# Mutating an antibody Fv against a Nanohaloarchaea glutaredoxin

The starting design is an antibody Fv that sits across a helix, a strand and several loops of a glutaredoxin from Candidatus Nanohaloarchaea. All structures and binding effects described here come from computation, not from experiment.

Target: MTEAEILTTPTCPHCTKLKEWMDQNGYDYTEVDPEEDTERAVELMRKSGERGVPQTFVGDEFVLGFRPDMVQELMEQSATADVKHR

Starting design: VH: QVQLVESGGGLVQPGRSLRLSCAASGFTLSEYGMHWVRQVPGKGLEWVSGILRSDRQTVYADFVKGRFTIARDNAKNSLFLQMNSLRAEDTALYYCAKLGIIDPDDDYHRPVWGQGTTVTVSS VL: AIQMTQSPSSLSASVGDRVTITCRTSQTVLRLLNWYQQKPGKAPKLLIYDASNLQSGVPSRFSGSGYGTDFTLTISSLQPEDFATYFCQQEYNEYRAFGQGTKVEIK

Predicted structure:
């Protein structure tokens, strides 16, 4: 099952919208808050070159902002790859 | 050493198109988010569009959405702005910029701005 | 889109004065708020990043503070070379909105 990492903060309205949208669509994710796990947050920001929130990471790809169409494409492409690795 | 040089500005009639170019030297443009920012002389800075690092994610200000397209050509180390359906209010000096925030381990993390290229949209 | 409002739009001050410029955002940008200085005919220059960090080569008379929606740029003792327009700019999301600017004039 494909799981994303989402760079988020508790006070971020677009982070809330993203999580609600992902929950509604059954997409699995873990949250990374820069103030709770600074080391992992920095690693993710170095991968994207961006410091804003939310950011969604799936494999080697990322999406900055609340962009459900792009996140959906990454989640579904990654899910297809995982099935083929049986 | 690190430089951005814009070109392609000019005088055009409303409803017409222009293509702006921005050549980067001293750094690899595809490793950074790149942006267009415009300014009417004597007025404020107005962010127009951005293209993010390597994933081709593009973002537009509402006032240009559907009319402008940002793109880059990594082989030419260049950024472009295709401006269609131009309006008088698009008249401005257009800057190409690397606005990315500093990576403390990277000597090239300072913002870089070009000199700008002027677009005048008038009958 | 995040609205960025600076106050004042312009001000006149004397050399040696303490100058304070504010930037308010329509929603939180955490500390991801930058300040730029622009002199006539020049490209903008970064002064402060992440609300309070002084960019290398910028005089220590410049300082920034704030978190969330309310931010301040302070010049502790205005110098003749500080005659310029100042902009806040948010980096919280994929849109890189700028404030409308504050013009600082020397009396």
């Amino acid at each position: 099952m494909t799981e994303a990492e989402i760079l988020t903060t508790p006070t971020c309205p677009h982070c809330t919208k993203l999580k609600e949208w992902m929950d509604q669509n059954g997409y699995d994710y873990t949250e990374v808050d820069p103030e709770e796990d600074t080391e992992r947050a920095v690693e993710l920001m170095r991968k994207s070159g961006e410091r804003g929130v939310p950011q969604t990471f799936v494999g080697d790809e990322f999406v900055l902002g609340f962009r459900p169409d792009m996140v959906q494409e990454l989640m579904e492409q990654s899910a297809t790859a995982d099935v083929k690795h049986r | 050493q690190v430089q951005l040089v814009e070109s392609g500005g000019g005088l055009v009639q409303p409803g017409r198109s222009l293509r702006l170019s921005c050549a980067a030297s001293g750094f690899t443009l595809s490793e950074y988010g790149m942006h267009w920012v415009r300014q009417v002389p004597g007025k404020g800075l107005e962010w127009v569009s951005g293209i993010l690092r390597s994933d081709r994610q593009t973002v537009y200000a509402d006032f240009v959405k559907g009319r402008f397209t940002i793109a880059r050509d990594n082989a030419k180390n260049s950024l472009f702005l295709q401006m269609n359906s131009l309006r008088a209010e698009d008249t401005a000096l257009y800057y190409c910029a690397k606005l990315g925030i500093i990576d403390p381990d990277d000597d090239y993390h300072r913002p870089v701005w070009g000199q700008g290229t002027t677009v005048t949209v008038s009958s | 889109a995040i609205q960025m409002t600076q106050s004042p739009s312009s001000l006149s001050a004397s050399v040696g004065d303490r100058v304070t410029i504010t930037c308010r955002t329509s929603q939180t940008v955490l500390r991801l708020l930058n300040w730029y200085q622009q002199k006539p005919g020049k490209a903008p220059k970064l002064l402060i990043y992440d609300a309070s960090n002084l960019q290398s080569g910028v005089p220590s008379r410049f300082s920034g503070s704030g978190y969330g929606t309310d931010f301040t740029l302070t010049i502790s003792s205005l110098q003749p070379e500080d005659f310029a327009t100042y902009f806040c700019q948010q980096e919280y999301n994929e849109y890189r909105a700028f404030g409308q600017g504050t013009k600082v004039e020397i009396k």

Numbering is sequential along each chain. Antibody residues are marked heavy or light, and unmarked residues are the target's.

The target's loop residue R51 forms salt bridges with light D50 and light E91, while heavy I101 and light L32 rest against it. Heavy D103 and heavy D105 pair with R46 on the helix, and light R96 pairs with E50. CDR-H2 covers the strand from F62 to L64, and light Y92 makes a backbone hydrogen bond with V53.

Each step mutates the incumbent, the best design so far, and is compared with it.

## Step 1: heavy R53→Y, heavy I101→L, light L30→P, light D50→L

This set is a large predicted loss for binding. The variant has no reliable placement on the target, so its contacts cannot be read. Removing light D50's salt bridge to R51 is a plausible cost, as is disturbing heavy R53's hydrogen bond to the R46 backbone, but neither is isolated.

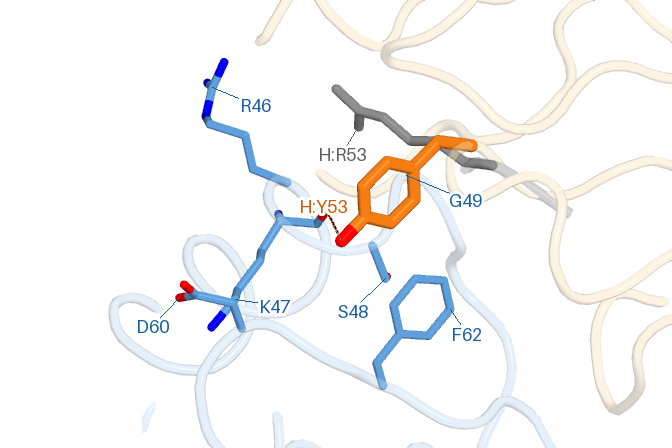
Heavy R53→Y near R46, S48 and F62, with the old side chain gray, the new one orange and target residues blue. Each close-up shows one of several predicted models, with close polar atoms joined by dashes; the description keeps to bonds found in a majority of the models.

## Step 2: light E91→S

There is reason to expect that this mutation makes binding neither stronger nor weaker. The CDR-L3 serine gives up the salt bridge to R51 and only grazes G52. That bridge appears dispensable, perhaps because light D50 also serves the arginine. The incumbent stays.

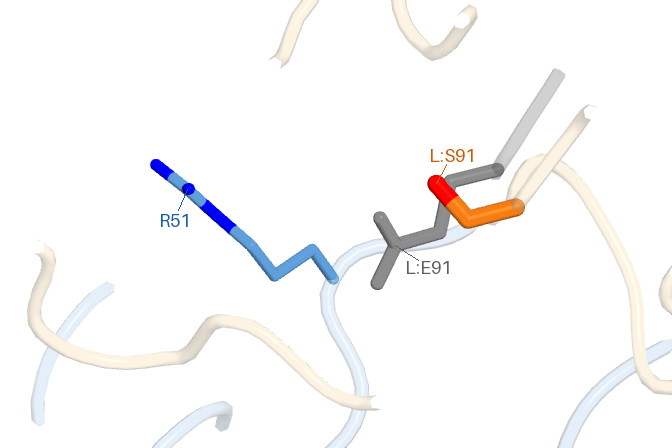
Light E91→S beside R51.

## Step 3: light L32→E

This variant's predicted affinity increases. In CDR-L1, a leucine that merely lay against R51 becomes a glutamate that forms a salt bridge with it, and the charge match probably explains the gain. Heavy I102 also settles against M45 and R46, though light Y92 leaves C12. The variant becomes the incumbent.

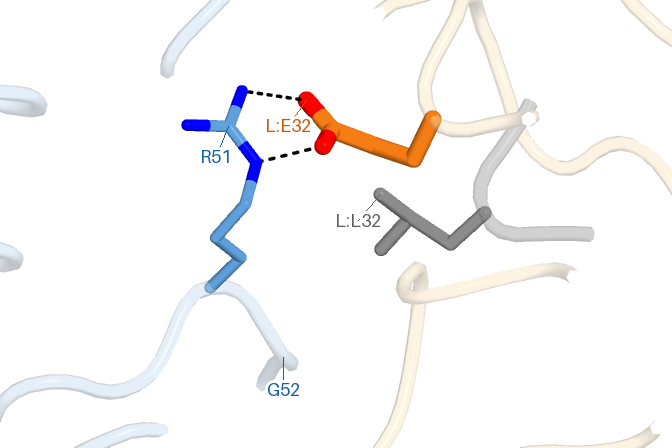
Light L32→E beside R51 and G52.

## Step 4: heavy R53→Y, heavy Q57→I, heavy D103→W, light E94→N

The modelled effect on target engagement is a large reduction, and no dependable complex emerges. In the incumbent, heavy R53 hydrogen-bonds to the helix backbone, heavy Q57 to the strand backbone, and heavy D103 pairs with R46. The replacements are poorly suited to those polar roles, but blame cannot be apportioned.

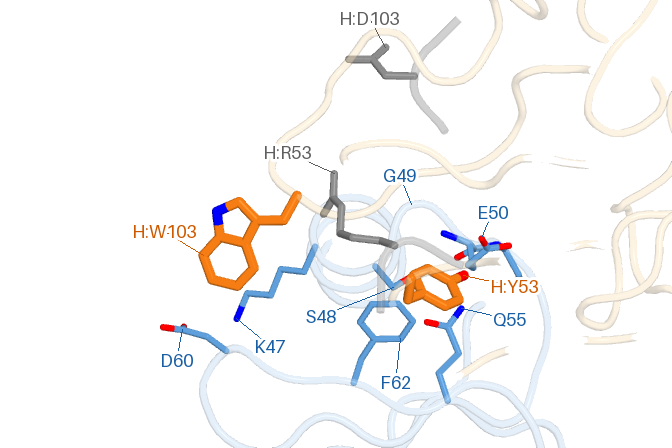
Heavy R53→Y and heavy D103→W, overlaid on the earlier pose, near K47, S48, R51 and F62.

## Step 5: heavy Q57→W, light E32→D, light E91→D, light E94→L

Together these are a large computed loss, again without a trustworthy pose. Tryptophan may crowd the surface at V63, L64 and M70, and aspartate at light 32 shortens the reach toward R51. Both explanations are tentative.

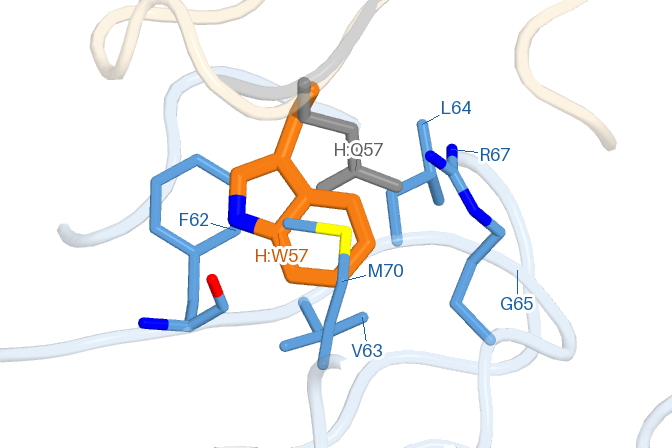
Heavy Q57→W, overlaid on the earlier pose, near V63, L64 and M70.

## Step 6: heavy I102→T, light R31→K, light E32→D, light Y92→I

These mutations are expected to weaken binding. Threonine at heavy 102 gives up most of isoleucine's contact with the stretch from M45 to R51. Light K31 loses the salt bridge to E35, and light D32 the one to R51. Light I92 keeps its backbone bond to V53 but lets go of T9. Keeping a charge seems insufficient when the side chain's reach changes, and a new bridge from light E94 to R67 does not rescue the set.

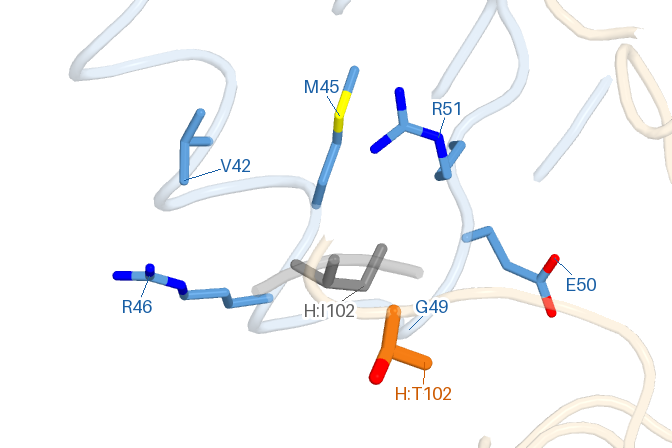
Heavy I102→T near M45, R46 and R51.

## Step 7: heavy G33→N, light E91→G

Predicted affinity falls sharply, and the Fv cannot be placed with confidence. Both original residues only brush the target, so the contacts explain little. Asparagine in CDR-H1 may lack room near E50, or glycine may loosen CDR-L3.

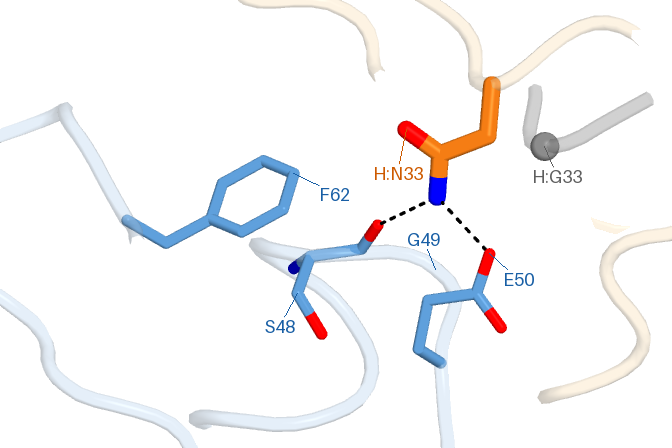
Heavy G33→N near S48, G49 and E50.

## Step 8: heavy L52→V, heavy I101→L

Modelled engagement improves, and both mutations carry forward. The smaller valine still meets E50, F62 and L64, while heavy L101 loses a backbone hydrogen bond to R51. Elsewhere, light T28 reaches T11 and light Y92 regains C12, as light R31 releases E35. The local contacts do not explain the gain; a small shift in seating might.

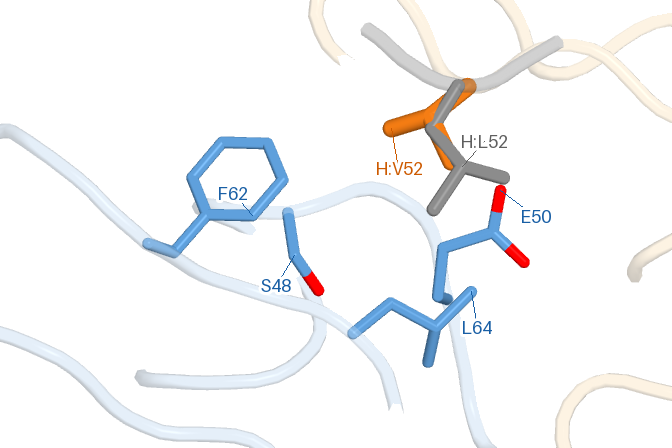
Heavy L52→V near E50, F62 and L64.

## Step 9: heavy S54→N, heavy R56→V, light L30→I, light E91→S

This combination is a predicted gain and becomes the incumbent. Heavy N54 picks up contact with F62, whereas heavy V56 surrenders arginine's hold on D60, E61 and F62. Light I30 stays against E35 but leaves T9, and light R31 recovers its bridge to E35. Light 91 remains marginal as serine. No single mutation can take the credit.

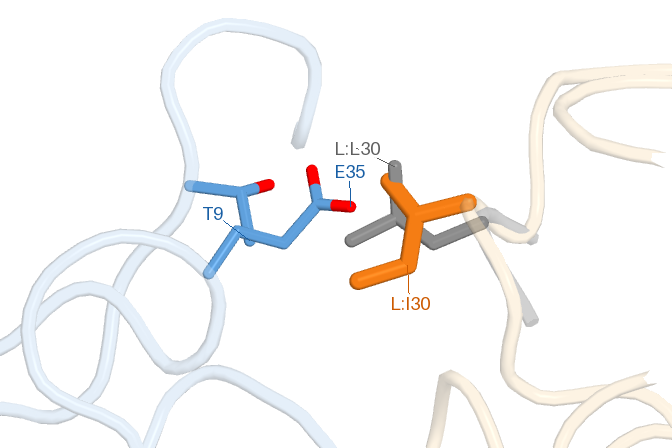
Light L30→I beside T9 and E35.

## Step 10: heavy H109→E

Binding is expected to stay about the same. Neither histidine nor glutamate makes a lasting target contact from this CDR-H3 position, which fits the neutral result. The mutation is not kept.

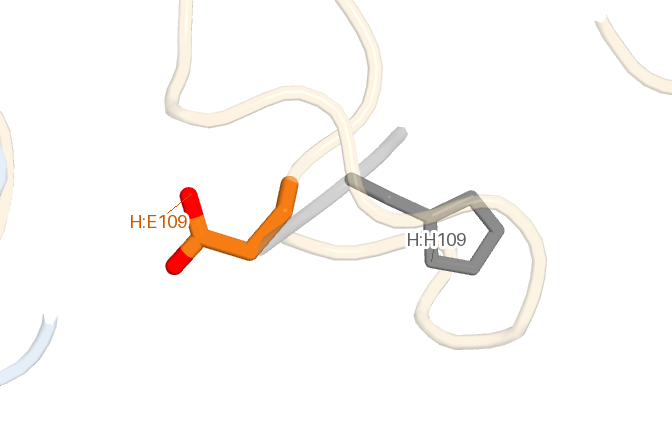
Heavy H109→E, with no target residue near enough to show.

## Step 11: heavy I102→L, heavy H109→E

Predicted affinity is maintained. Where isoleucine only skimmed R51 in the incumbent, heavy L102 lies against V42, M45 and R46, and heavy E109 now forms a salt bridge with R46. Extra contacts need not bring a net benefit, and the incumbent stays.

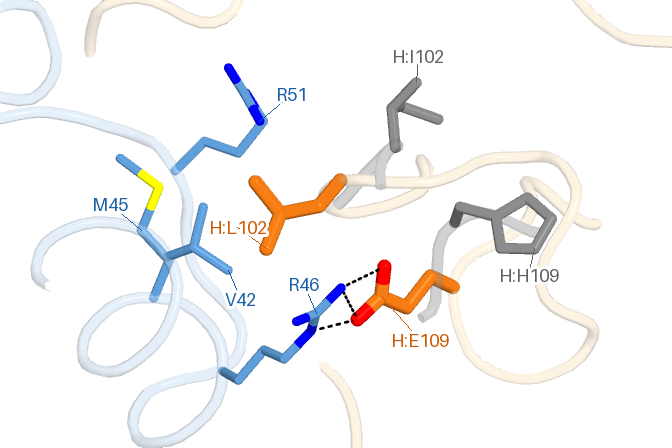
Heavy I102→L and heavy H109→E near V42, M45 and R46.

## Step 12: heavy Q57→W

Computed engagement drops steeply, leaving no credible pose. Glutamine fits against V63, L64 and M70 and hydrogen-bonds to the L64 backbone. A bulky indole probably cannot reproduce that fit. Here the mutation stands alone, which suggests it could have been enough to sink step 5.

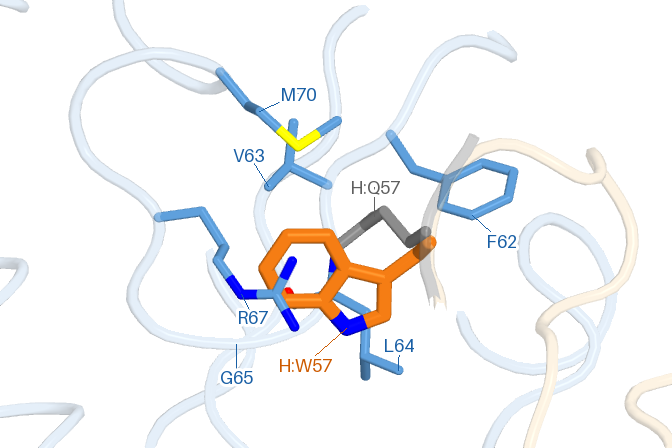
Heavy Q57→W, overlaid on the earlier pose, beside V63, L64 and M70.

## Step 13: light Y92→F, light R96→N

The pair is predicted to be binding-neutral and is not kept. Phenylalanine loses tyrosine's hydrogen bonds to T9 and T11, but its ring meets C12 and V53, and the backbone bond to V53 survives. Light N96 abandons E50 and R51. The lost polar contacts seem expendable, unless the two mutations offset each other.

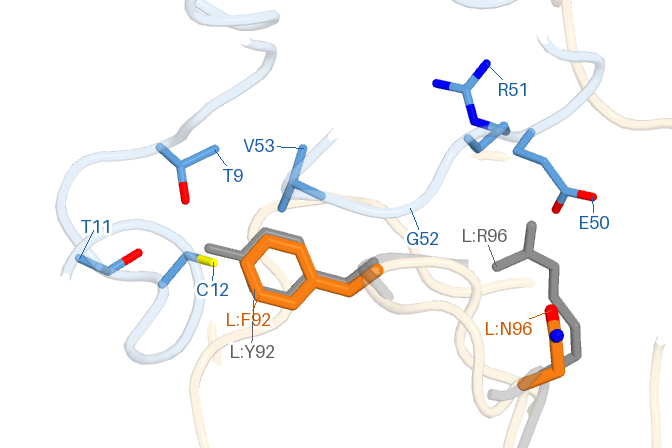
Light Y92→F and light R96→N near T9, C12, E50 and V53.

## Step 14: heavy T58→S, heavy L101→S, heavy Y108→L, light Y92→N

Much weaker binding is expected from this set. In the incumbent, heavy T58 and heavy L101 make backbone hydrogen bonds to R67 and R51, and both bonds disappear. Light N92 retains only its backbone link to V53, while heavy 108 stays clear of the target. CDR-H2 also sheds strand contacts, so the damage looks distributed.

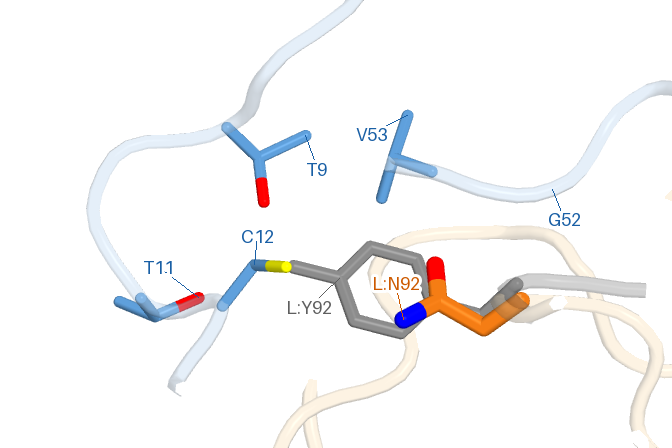
Light Y92→N near T9, T11 and V53.

## Step 15: heavy R53→K, heavy L101→V, heavy D106→S, light I30→L

The variant's modelled affinity decreases greatly. Heavy K53 still bonds to the helix backbone, though it leaves F62. Heavy V101 loses the backbone bond to R51, heavy S106 the salt bridge to R46, and light L30 the contact with E35. Heavy T58 and light Y67 also lose hydrogen bonds. Several small losses may be adding up.

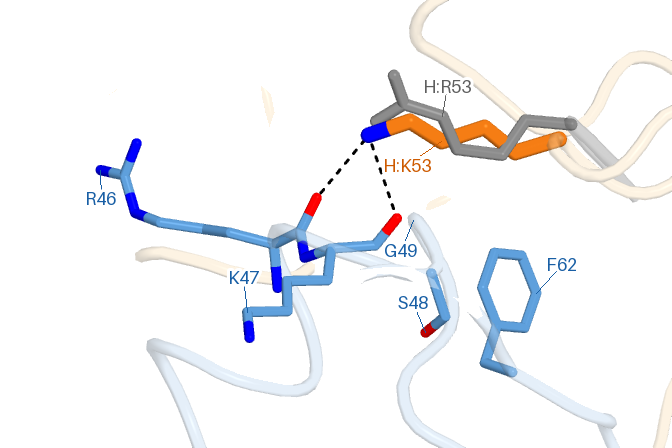
Heavy R53→K near R46, K47, S48 and F62.

## Step 16: heavy L101→I, heavy Y108→F, light R31→H, light Y92→K

Predicted engagement is far below the incumbent's. Heavy I101 drops the backbone bond to R51, light H31 drops the bridge to E35, and light K92 keeps V53 but loses T9 and T11. Heavy 108 again makes no steady contact. Lysine may also be unwelcome near the positive R51, though its effect is not isolated.

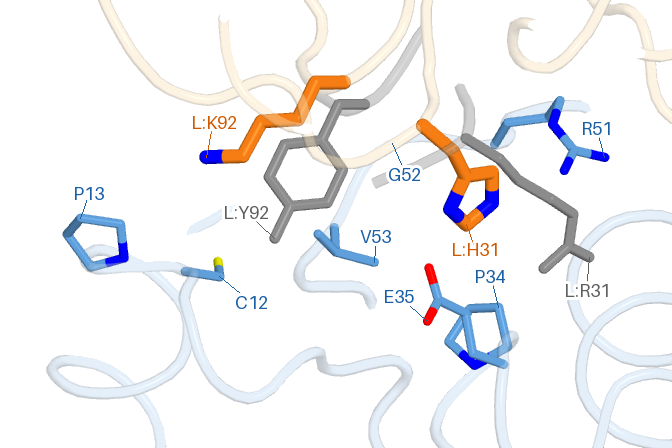
Light Y92→K and light R31→H near E35, R51 and V53.

## Step 17: heavy R53→K, heavy D55→G, heavy V56→R, heavy H109→E

This set is a computed gain and becomes the incumbent. Heavy K53 bonds to the backbone of K47 instead of R46 and keeps S48 and F62. Restoring heavy R56 restores the salt bridge to E61, and heavy E109 pairs with R46 as heavy D103 lets go. Heavy 55 has no steady contact before or after. The E61 bridge is a plausible contributor, but the credit belongs to the group. Lysine at heavy 53, also present in step 15, can evidently be accommodated.

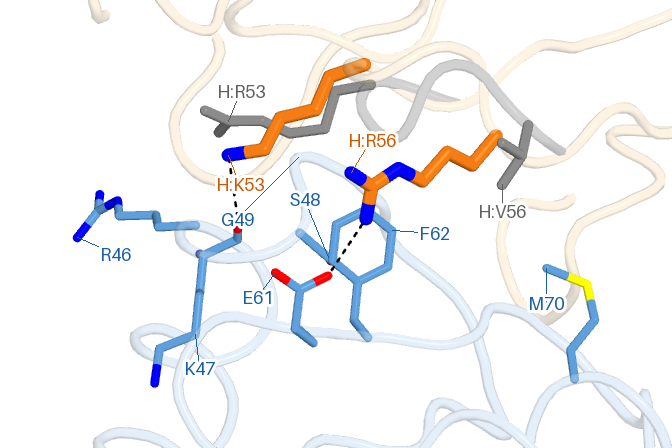
Heavy R53→K and heavy V56→R near K47, S48, E61 and F62.

## The resulting design

The step 17 variant is the best overall, with a confidently modelled interface and far better predicted binding than the start. It carries heavy L52→V, R53→K, S54→N, D55→G, I101→L and H109→E, together with light L30→I, L32→E and E91→S.

Final design: VH: QVQLVESGGGLVQPGRSLRLSCAASGFTLSEYGMHWVRQVPGKGLEWVSGIVKNGRQTVYADFVKGRFTIARDNAKNSLFLQMNSLRAEDTALYYCAKLGLIDPDDDYERPVWGQGTTVTVSS VL: AIQMTQSPSSLSASVGDRVTITCRTSQTVIRELNWYQQKPGKAPKLLIYDASNLQSGVPSRFSGSGYGTDFTLTISSLQPEDFATYFCQQSYNEYRAFGQGTKVEIK

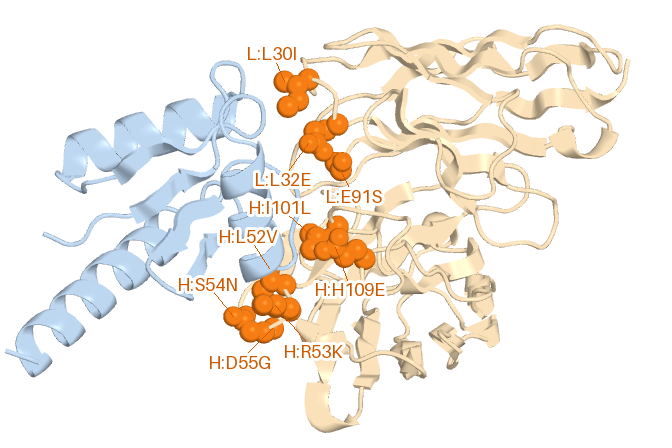
The whole final complex, with the target pale blue, the binder pale orange and side chains that differ from the start as orange spheres.

## What this target wants

The predictions favor acids around R51, at light D50 and especially light E32, the only mutation to improve the design alone. An acid at light 91 is optional. The final design also matches R46 with heavy E109, E61 with heavy R56, and E35 with light R31.

Along the strand, they favor a compact hydrophobic residue at heavy 52 and glutamine at heavy 57, with a long basic side chain at heavy 53 reaching the helix backbone. Leucine at heavy 101 and isoleucine or leucine at heavy 102 cover the helix around M45 and R46. Light 92 appears to prefer an aromatic ring beside C12 and V53.

The clearest thing to avoid is tryptophan at heavy 57. Tyrosine at heavy 53, aspartate at light 32, non-aromatic residues at light 92 and replacements for light R31 occur only in sets predicted to bind worse, so they deserve caution, although none is tested alone.